Designing a minibinder against a DUF600 family protein

The binder covers an exposed beta strand of the target, along with nearby loops and one face of a helix. The target is a DUF600 family protein from Gimesia chilikensis, possibly a single domain of it, and the binder has 94 residues. All structures and binding effects here come from computation, and none is an experimental finding.

Target sequence: MDESEFQQRQGEIYNALASAVIGSLPEEWDVAQLRLGTAEVKDESISLSHELVNPKLDRGLVTAMPNDDVYEQTGRLQSLFREYGQLWLKATLEVSWDYDQEQWRFAMNYEYDSA

Starting binder: DHRIITGVILDGNYTFRVPVEIDGDEARVGVRAFYNGREVDIDARIRAELRGDELEVEIELDIDVDGRREHIEIEIEIELISPNKVEIEVWLRR

Predicted starting complex, target first:
Amino acid sequence: MDESEFQQRQGEIYNALASAVIGSLPEEWDVAQLRLGTAEVKDESISLSHELVNPKLDRGLVTAMPNDDVYEQTGRLQSLFREYGQLWLKATLEVSWDYDQEQWRFAMNYEYDSA
Amino acid sequence: DHRIITGVILDGNYTFRVPVEIDGDEARVGVRAFYNGREVDIDARIRAELRGDELEVEIELDIDVDGRREHIEIEIEIELISPNKVEIEVWLRR
Repeated sequence: MDESEFQQRQGEIYNALASAVIGSLPEEWDVAQLRLGTAEVKDESISLSHELVNPKLDRGLVTAMPNDDVYEQTGRLQSLFREYGQLWLKATLEVSWDYDQEQWRFAMNYEYDSA
Repeated sequence: DHRIITGVILDGNYTFRVPVEIDGDEARVGVRAFYNGREVDIDARIRAELRGDELEVEIELDIDVDGRREHIEIEIEIELISPNKVEIEVWLRR
């Protein structure tokens, strides 16, 4: 897979994932973070932890349950990065409501093992 | 103090979704299994023990799929380091 194809598929997944996350939120939330972590499984399996939080409430200790679409899209994201040969330790998707533009915005951030 | 952390485990044709809900000193753990993308019925026995900021989860699954019965064991250890940091270890055995 070349870089151009990777960027295109990544963008498609981001849009779908952001929409799924927004659909999982309580109505009153205007911001959320989906926090993802990878963990090695000793039987050569892969685990991906999920925590969906509102960072404005109780220092991020107020959480919500992701819907089925979130799990589908995070699975696609993990598979895409594995196919491209990149491994991230943590990923954070933040969605926030832009009151001036009256639309949701999202941003993705990755943390890689630097050692 | 209410956290929901869901582990998704990919193992061959299986996907397991293990939502872990921690509320104060109590933990609730569920499990859903998918085979080739389709949710399958399971017989599950779940043990969860929360000690401070450490949670140990043991799951025993019996699954009937494609005319076969499979037994799967999952062990999860979760350490709650901070609101922004969780450490998780997972073991899976067939």

The binder's first strand pairs with the target strand running from Ser45 to Glu51. Its second and fourth strands reach the target helix bearing Asp68 and Tyr71, while its eighth lies near target Val41 and Lys42. Each candidate is made from and compared with the template, the best design so far, which begins as the starting binder.

1. With methionine in place of Arg3 and glutamine in place of Leu92, is predicted binding stronger or weaker? Much weaker. In the template, Arg3 on the binder's first strand forms a salt bridge with target Glu51 and rests against Leu61, while Leu92 on the eighth only grazes target Val41 and Asp43. The candidate has no reliable docked position. Losing the positive charge is a plausible cause, but the two changes cannot be separated.

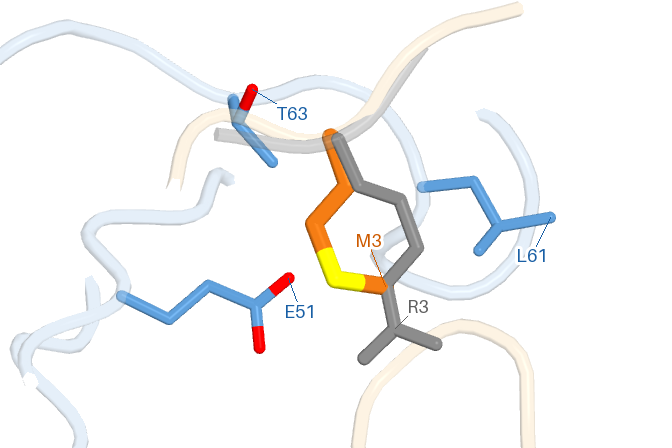
Methionine in place of Arg3, overlaid on the template near target Glu51, Leu61 and Thr63, with the old side chain gray, the new one orange and target residues blue. These views use one predicted model apiece and draw its polar contacts as dashes; the text counts only contacts that most of the models share.

2. Is glutamine in place of Arg3, with methionine in place of Arg17, a good or a bad idea? A bad one, as predicted binding drops sharply. Arg17, on the binder's second strand, pairs with target Asp68 and lies against Tyr71. Neutral replacements can make neither this salt bridge nor the one from Arg3 to target Glu51, and the binder cannot be placed with confidence. Either loss could be responsible.

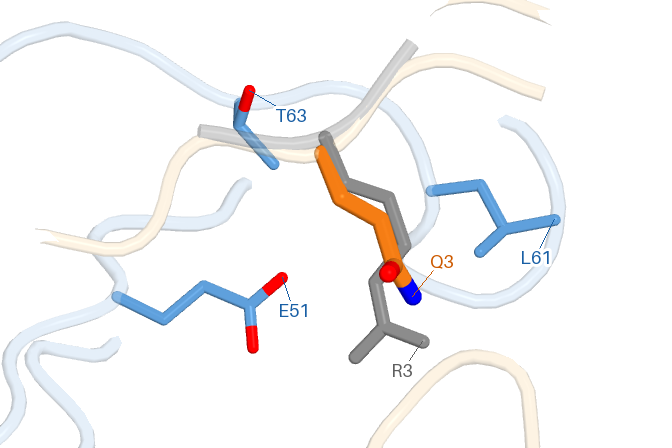
Glutamine in place of Arg3, overlaid on the template near target Glu51, Leu61 and Thr63.

3. What does tyrosine in place of Ile9, together with valine in place of Leu92, do to binding? It severely impairs modelled binding. Binder Ile9 only brushes target Ser45, Ile46 and Ser47, and Leu92 is similarly peripheral, yet no dependable complex emerges. Such light contacts do not explain the result, though the changes might disturb the binder's own packing.

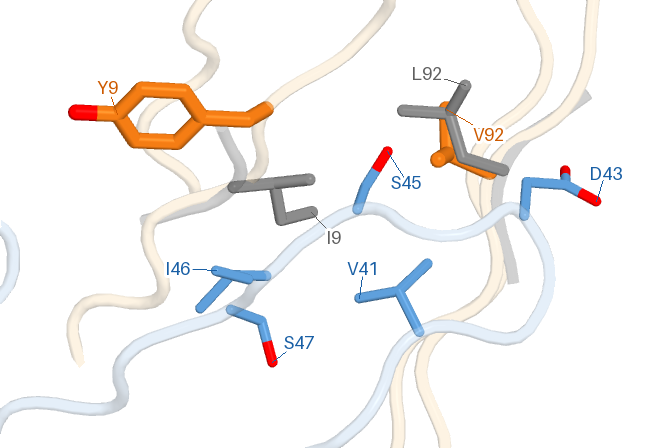
Tyrosine in place of Ile9 and valine in place of Leu92, overlaid on the template near target Val41, Asp43 and Ser45 to Ser47.

4. Is binding worse or better with asparagine in place of Arg17? Far worse, by prediction. This change alone is enough to leave the binding arrangement uncertain. Asparagine is short and neutral, so it probably cannot replace either arginine's salt bridge to target Asp68 or its long contact with the Tyr71 ring.

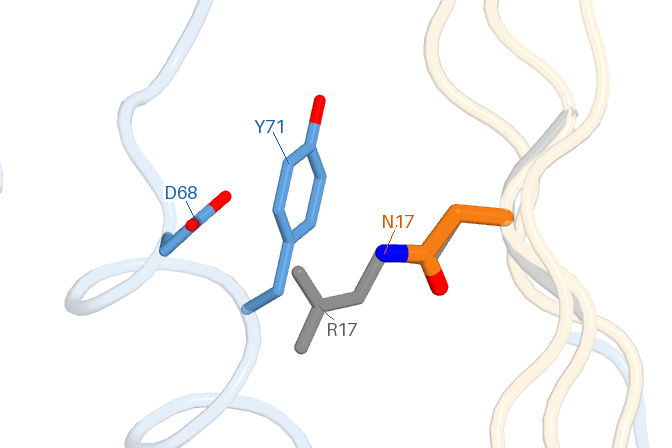
Asparagine in place of Arg17, overlaid on the template near target Asp68 and Tyr71.

5. Say we put aspartate in place of Asn84 and serine in place of Glu89: gain, loss or no real change? A predicted gain. Asn84, in a binder loop, hydrogen-bonds to target Arg35, whereas aspartate only just reaches it. Position 89, on the eighth strand, has no lasting target contact before or after. The contacts therefore do not explain the gain, although a negative charge near Arg35 might help at a distance. Both changes enter the template.

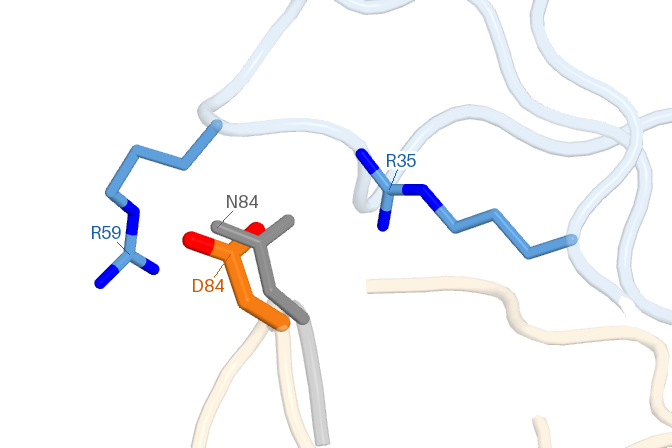
Aspartate in place of Asn84, with target Arg35 and Arg59.

6. Does proline in place of Ile4 make binding stronger or weaker? Much weaker in the prediction, with no trustworthy placement of the binder. Ile4, on the first strand, makes a backbone hydrogen bond to target Thr63 and sits against Ala64 and Met65. Proline lacks an amide hydrogen and bends strands, so it likely disrupts both the bonding and the fit.

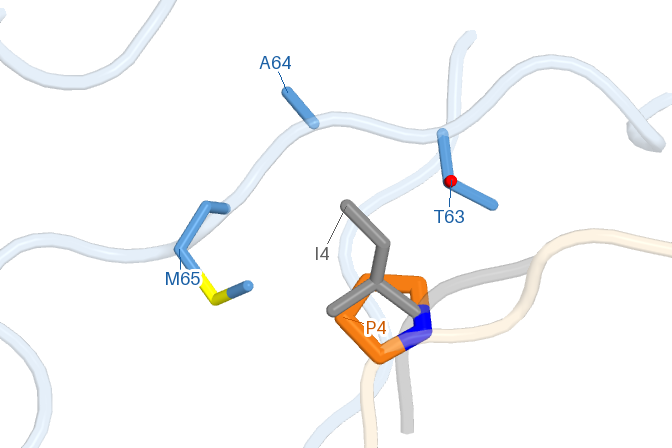
Proline in place of Ile4, with target Thr63, Ala64 and Met65.

7. How about alanine in place of Asp84: good idea or bad? Bad, since expected affinity falls steeply. Although the template's aspartate has only faint contact with target Arg35, the alanine candidate finds no convincing docked position. Asparagine and aspartate both support a complex, which suggests that this loop needs a small polar side chain, either to face Arg35 or to hold its own shape.

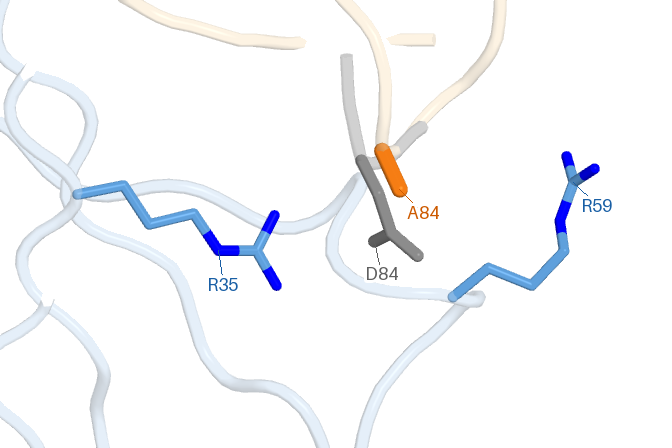
Alanine in place of Asp84, overlaid on the template near target Arg35 and Arg59.

8. What effect does asparagine in place of Thr6 have? It greatly impairs predicted binding. Binder Thr6 pairs with target His50 through the backbone, and also hydrogen-bonds to and nestles against Tyr71. With asparagine, the complex is no longer well defined. Threonine's branched shape favors strands and holds its hydroxyl close to the backbone, a combination that asparagine probably cannot imitate.

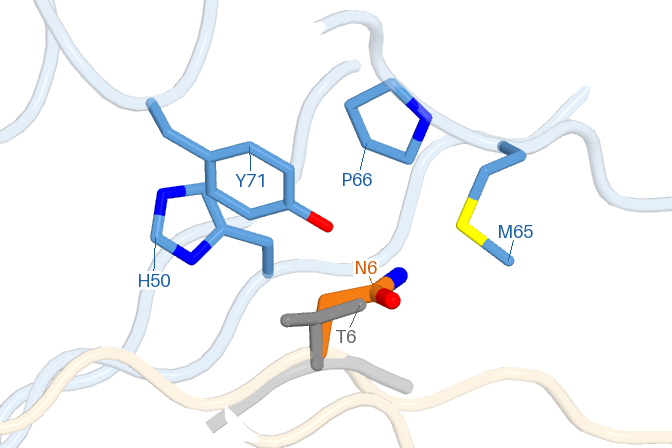
Asparagine in place of Thr6, with target His50, Met65, Pro66 and Tyr71.

9. Does the binder do worse or better with arginine in place of Ile5? Its computed binding is far worse. Isoleucine, on the first strand, leans on target Glu51, and arginine makes a salt bridge to that same residue. The new bridge evidently does not compensate for what is lost. Binder Arg3 already pairs with Glu51, so a second positive charge may add little while sacrificing a good strand-forming residue.

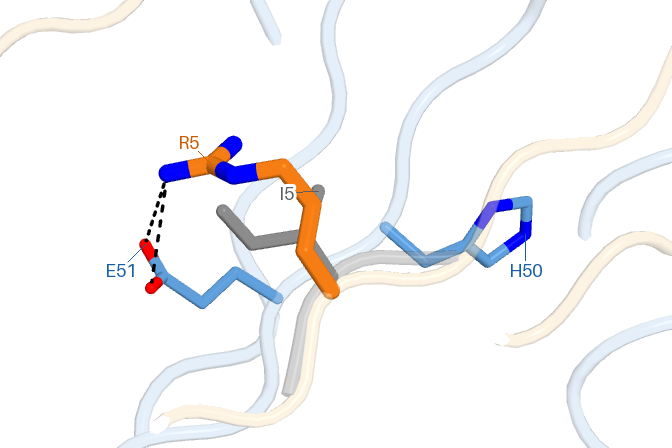
Arginine in place of Ile5, with target His50 and Glu51.

10. Suppose the binder carries tyrosine in place of Leu10: gain, loss or neither? The model predicts a gain. Both residues join the first strand to target Ile46 by backbone hydrogen bonding, and tyrosine adds packing against Ile46. Its broad ring and hydroxyl may suit this partly exposed spot where the target's strand meets its helix. Tyr10 joins the template.

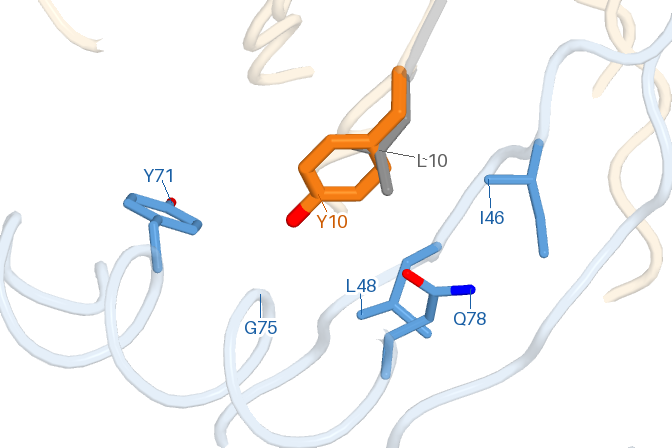
Tyrosine in place of Leu10, with target Ile46, Leu48, Tyr71, Gly75 and Gln78.

11. Which word fits binding with valine in place of Ile88, stronger or weaker? Neither, as the two are predicted to be about equal. On the binder's eighth strand, isoleucine skims target Ala39 and Ser49, and the smaller valine settles against them more fully. Both side chains are branched and hydrophobic, which may make them interchangeable here. The template keeps Ile88.

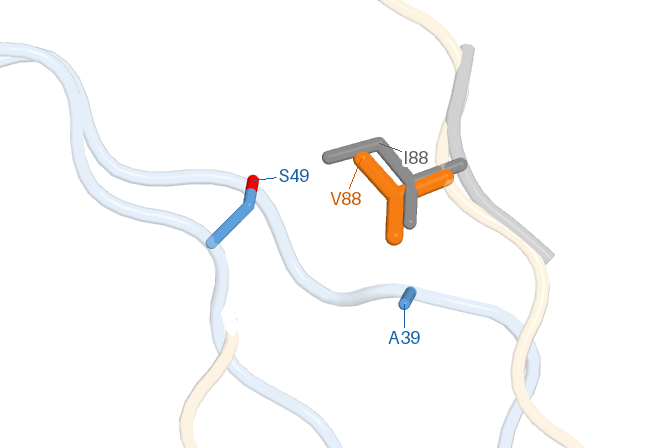
Valine in place of Ile88, with target Ala39 and Ser49.

12. Is it a good idea to put isoleucine in place of Tyr10 and tyrosine in place of Arg17? No, predicted binding drops a long way. Ile10 retains the backbone bond to target Ile46 but loses the packing. Tyr17 still lies against target Tyr71 but gives up the Asp68 salt bridge. Elsewhere, binder Arg3 loses touch with target Leu61. The blame cannot be assigned to one change.

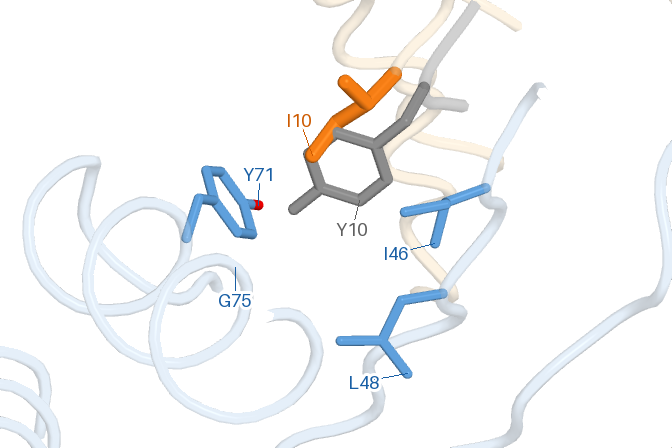
Isoleucine in place of Tyr10, with target Ile46, Leu48, Tyr71 and Gly75.

13. What does isoleucine in place of Gly7 do to binding? It enhances modelled binding. Glycine, midway along the first strand, has marginal contact with target Leu48 and Ser49, and isoleucine adds only a light touch on Ser47. So little new contact hardly explains the gain. More likely, replacing flexible glycine with a strand-favoring residue steadies the segment that pairs with the target. Ile7 is carried forward.

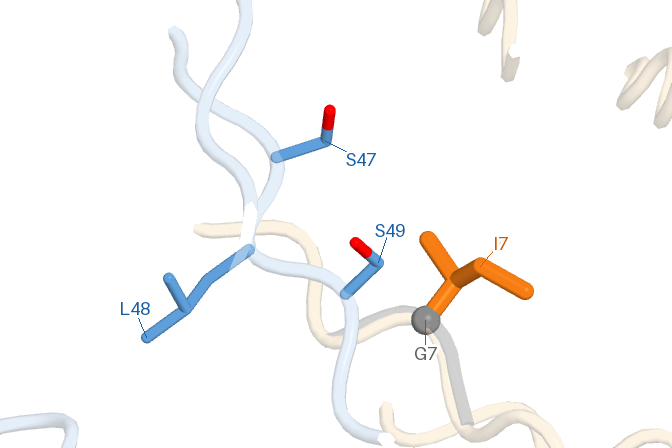
Isoleucine in place of Gly7, with target Ser47, Leu48 and Ser49.

14. Is binding worse or better with methionine in place of both Tyr10 and Val90? It is predicted to be much worse. Met10 keeps the backbone bond and packing with target Ile46, and Met90, on the eighth strand, touches target Val41 and Ser47 as valine does. Unchanged partners leave the loss unexplained. Flexible methionines may fit less snugly, but either position could be at fault.

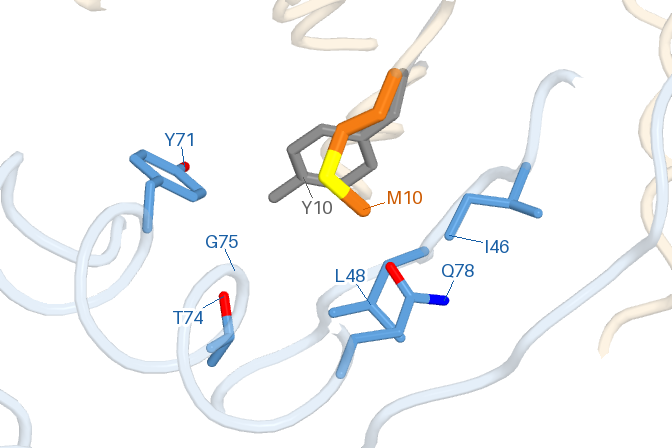
Methionine in place of Tyr10, with target Ile46, Leu48, Tyr71, Thr74, Gly75 and Gln78.

15. Say we put leucine back in place of Tyr10: gain, loss or no real change? A loss in computed affinity, consistent with candidate 10. This time leucine both bonds to the backbone of target Ile46 and packs against that residue, just as tyrosine does. Merely touching Ile46 is therefore not enough, and tyrosine's advantage presumably lies in its size, shape or hydroxyl.

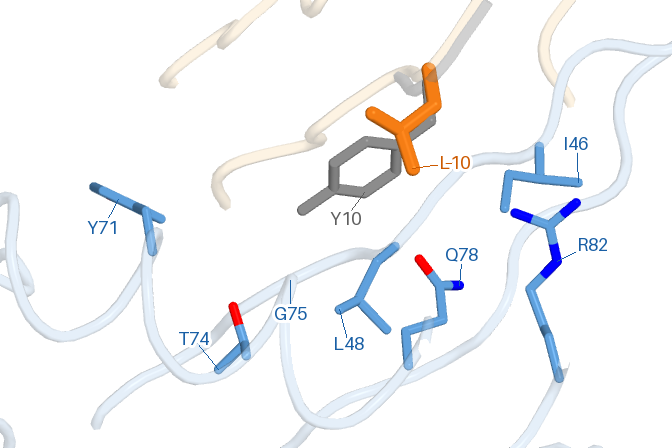
Leucine in place of Tyr10, with target Ile46, Leu48, Tyr71, Thr74, Gly75, Gln78 and Arg82.

16. With tryptophan in place of Arg17 and aspartate in place of Leu92, is binding stronger or weaker? Weaker, the model predicts. Tryptophan covers target Asp68 and Tyr71 but cannot form a salt bridge. Binder Leu92 makes a backbone hydrogen bond to target Lys42 in this template, whereas aspartate keeps no consistent contact. Each change removes a polar link, and both may contribute.

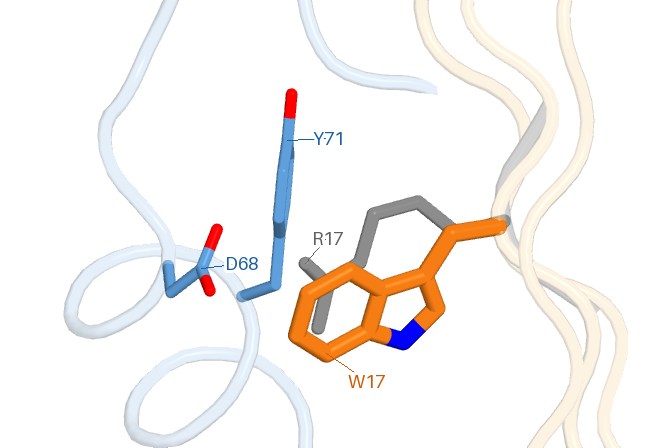
Tryptophan in place of Arg17, with target Asp68 and Tyr71.

17. Is lysine in place of Arg17 a good or a bad idea? Bad, because expected affinity drops. Lysine preserves both the salt bridge to target Asp68 and the contact with Tyr71, so charge alone seems insufficient. Arginine's flat guanidinium group can offer more hydrogen bonds and a broader face to an aromatic ring, which may be why the template fares better.

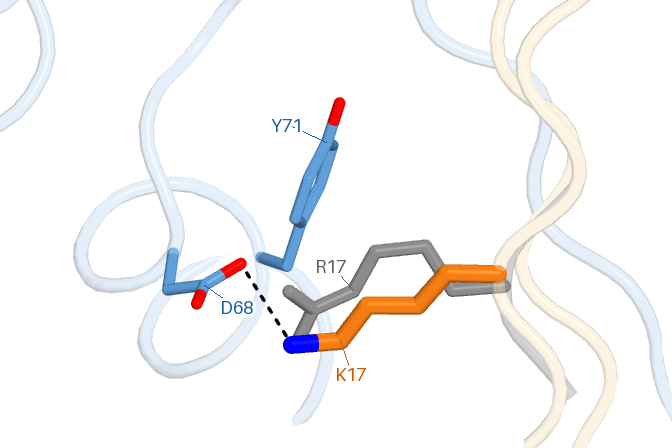
Lysine in place of Arg17, with target Asp68 and Tyr71.

18. What happens to binding with valine in place of Arg3 and phenylalanine in place of Tyr10? It is badly impaired in the prediction, and the binder shifts position. Val3 has no stable target contact, so the links to Glu51 and Leu61 are gone. Phe10 leaves target Ile46 and lies against Gly11, Tyr14 and Phe106 instead. With two changes and a displaced binder, this does not show whether tyrosine's hydroxyl matters.

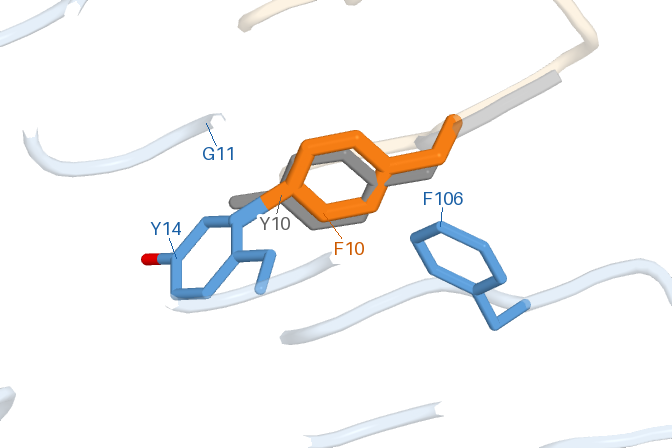
Phenylalanine in place of Tyr10, with the template overlaid on the candidate, near target Gly11, Tyr14 and Phe106.

The best design overall is candidate 13, with isoleucine in place of Gly7, tyrosine in place of Leu10, aspartate in place of Asn84 and serine in place of Glu89. It is predicted to bind far better than the starting binder, and its interface is modelled with confidence.

Final binder: DHRIITIVIYDGNYTFRVPVEIDGDEARVGVRAFYNGREVDIDARIRAELRGDELEVEIELDIDVDGRREHIEIEIEIELISPDKVEISVWLRR

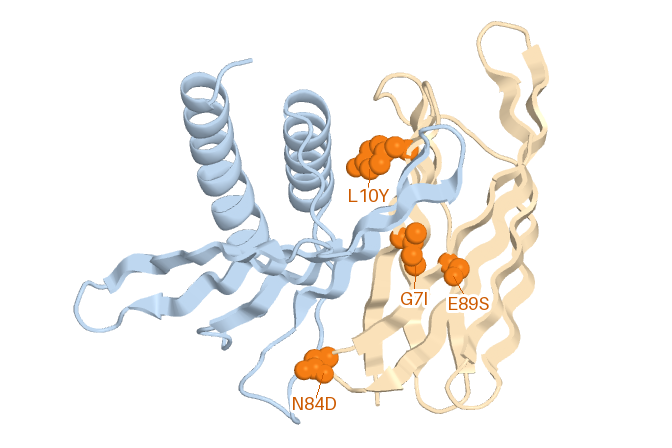
The whole final complex, with the target pale blue, the binder pale orange and side chains that differ from the start as orange spheres.

The predictions favor a binder whose first strand pairs firmly with the target, with binder Thr6, Val8 and Tyr10 bonding to the backbone of target His50, Leu48 and Ile46. They favor branched, strand-forming side chains at binder positions 4 to 7, including a threonine at 6 that reaches target Tyr71, and tyrosine over leucine at 10. Around this strand, they prefer arginine at 17, facing target Asp68 and Tyr71, and a small polar residue at 84, near target Arg35, with aspartate in the best design. Arg3, opposite target Glu51, along with Val90 and Leu92, also looks worth keeping, though these are only ever changed in combination. Position 88 accepts isoleucine or valine.

The same predictions argue against proline or glycine in the pairing strand, alanine at 84, and replacing Arg17, even with lysine. They also discourage trading Ile5 for a salt bridge, since an added contact can come with weaker modelled binding.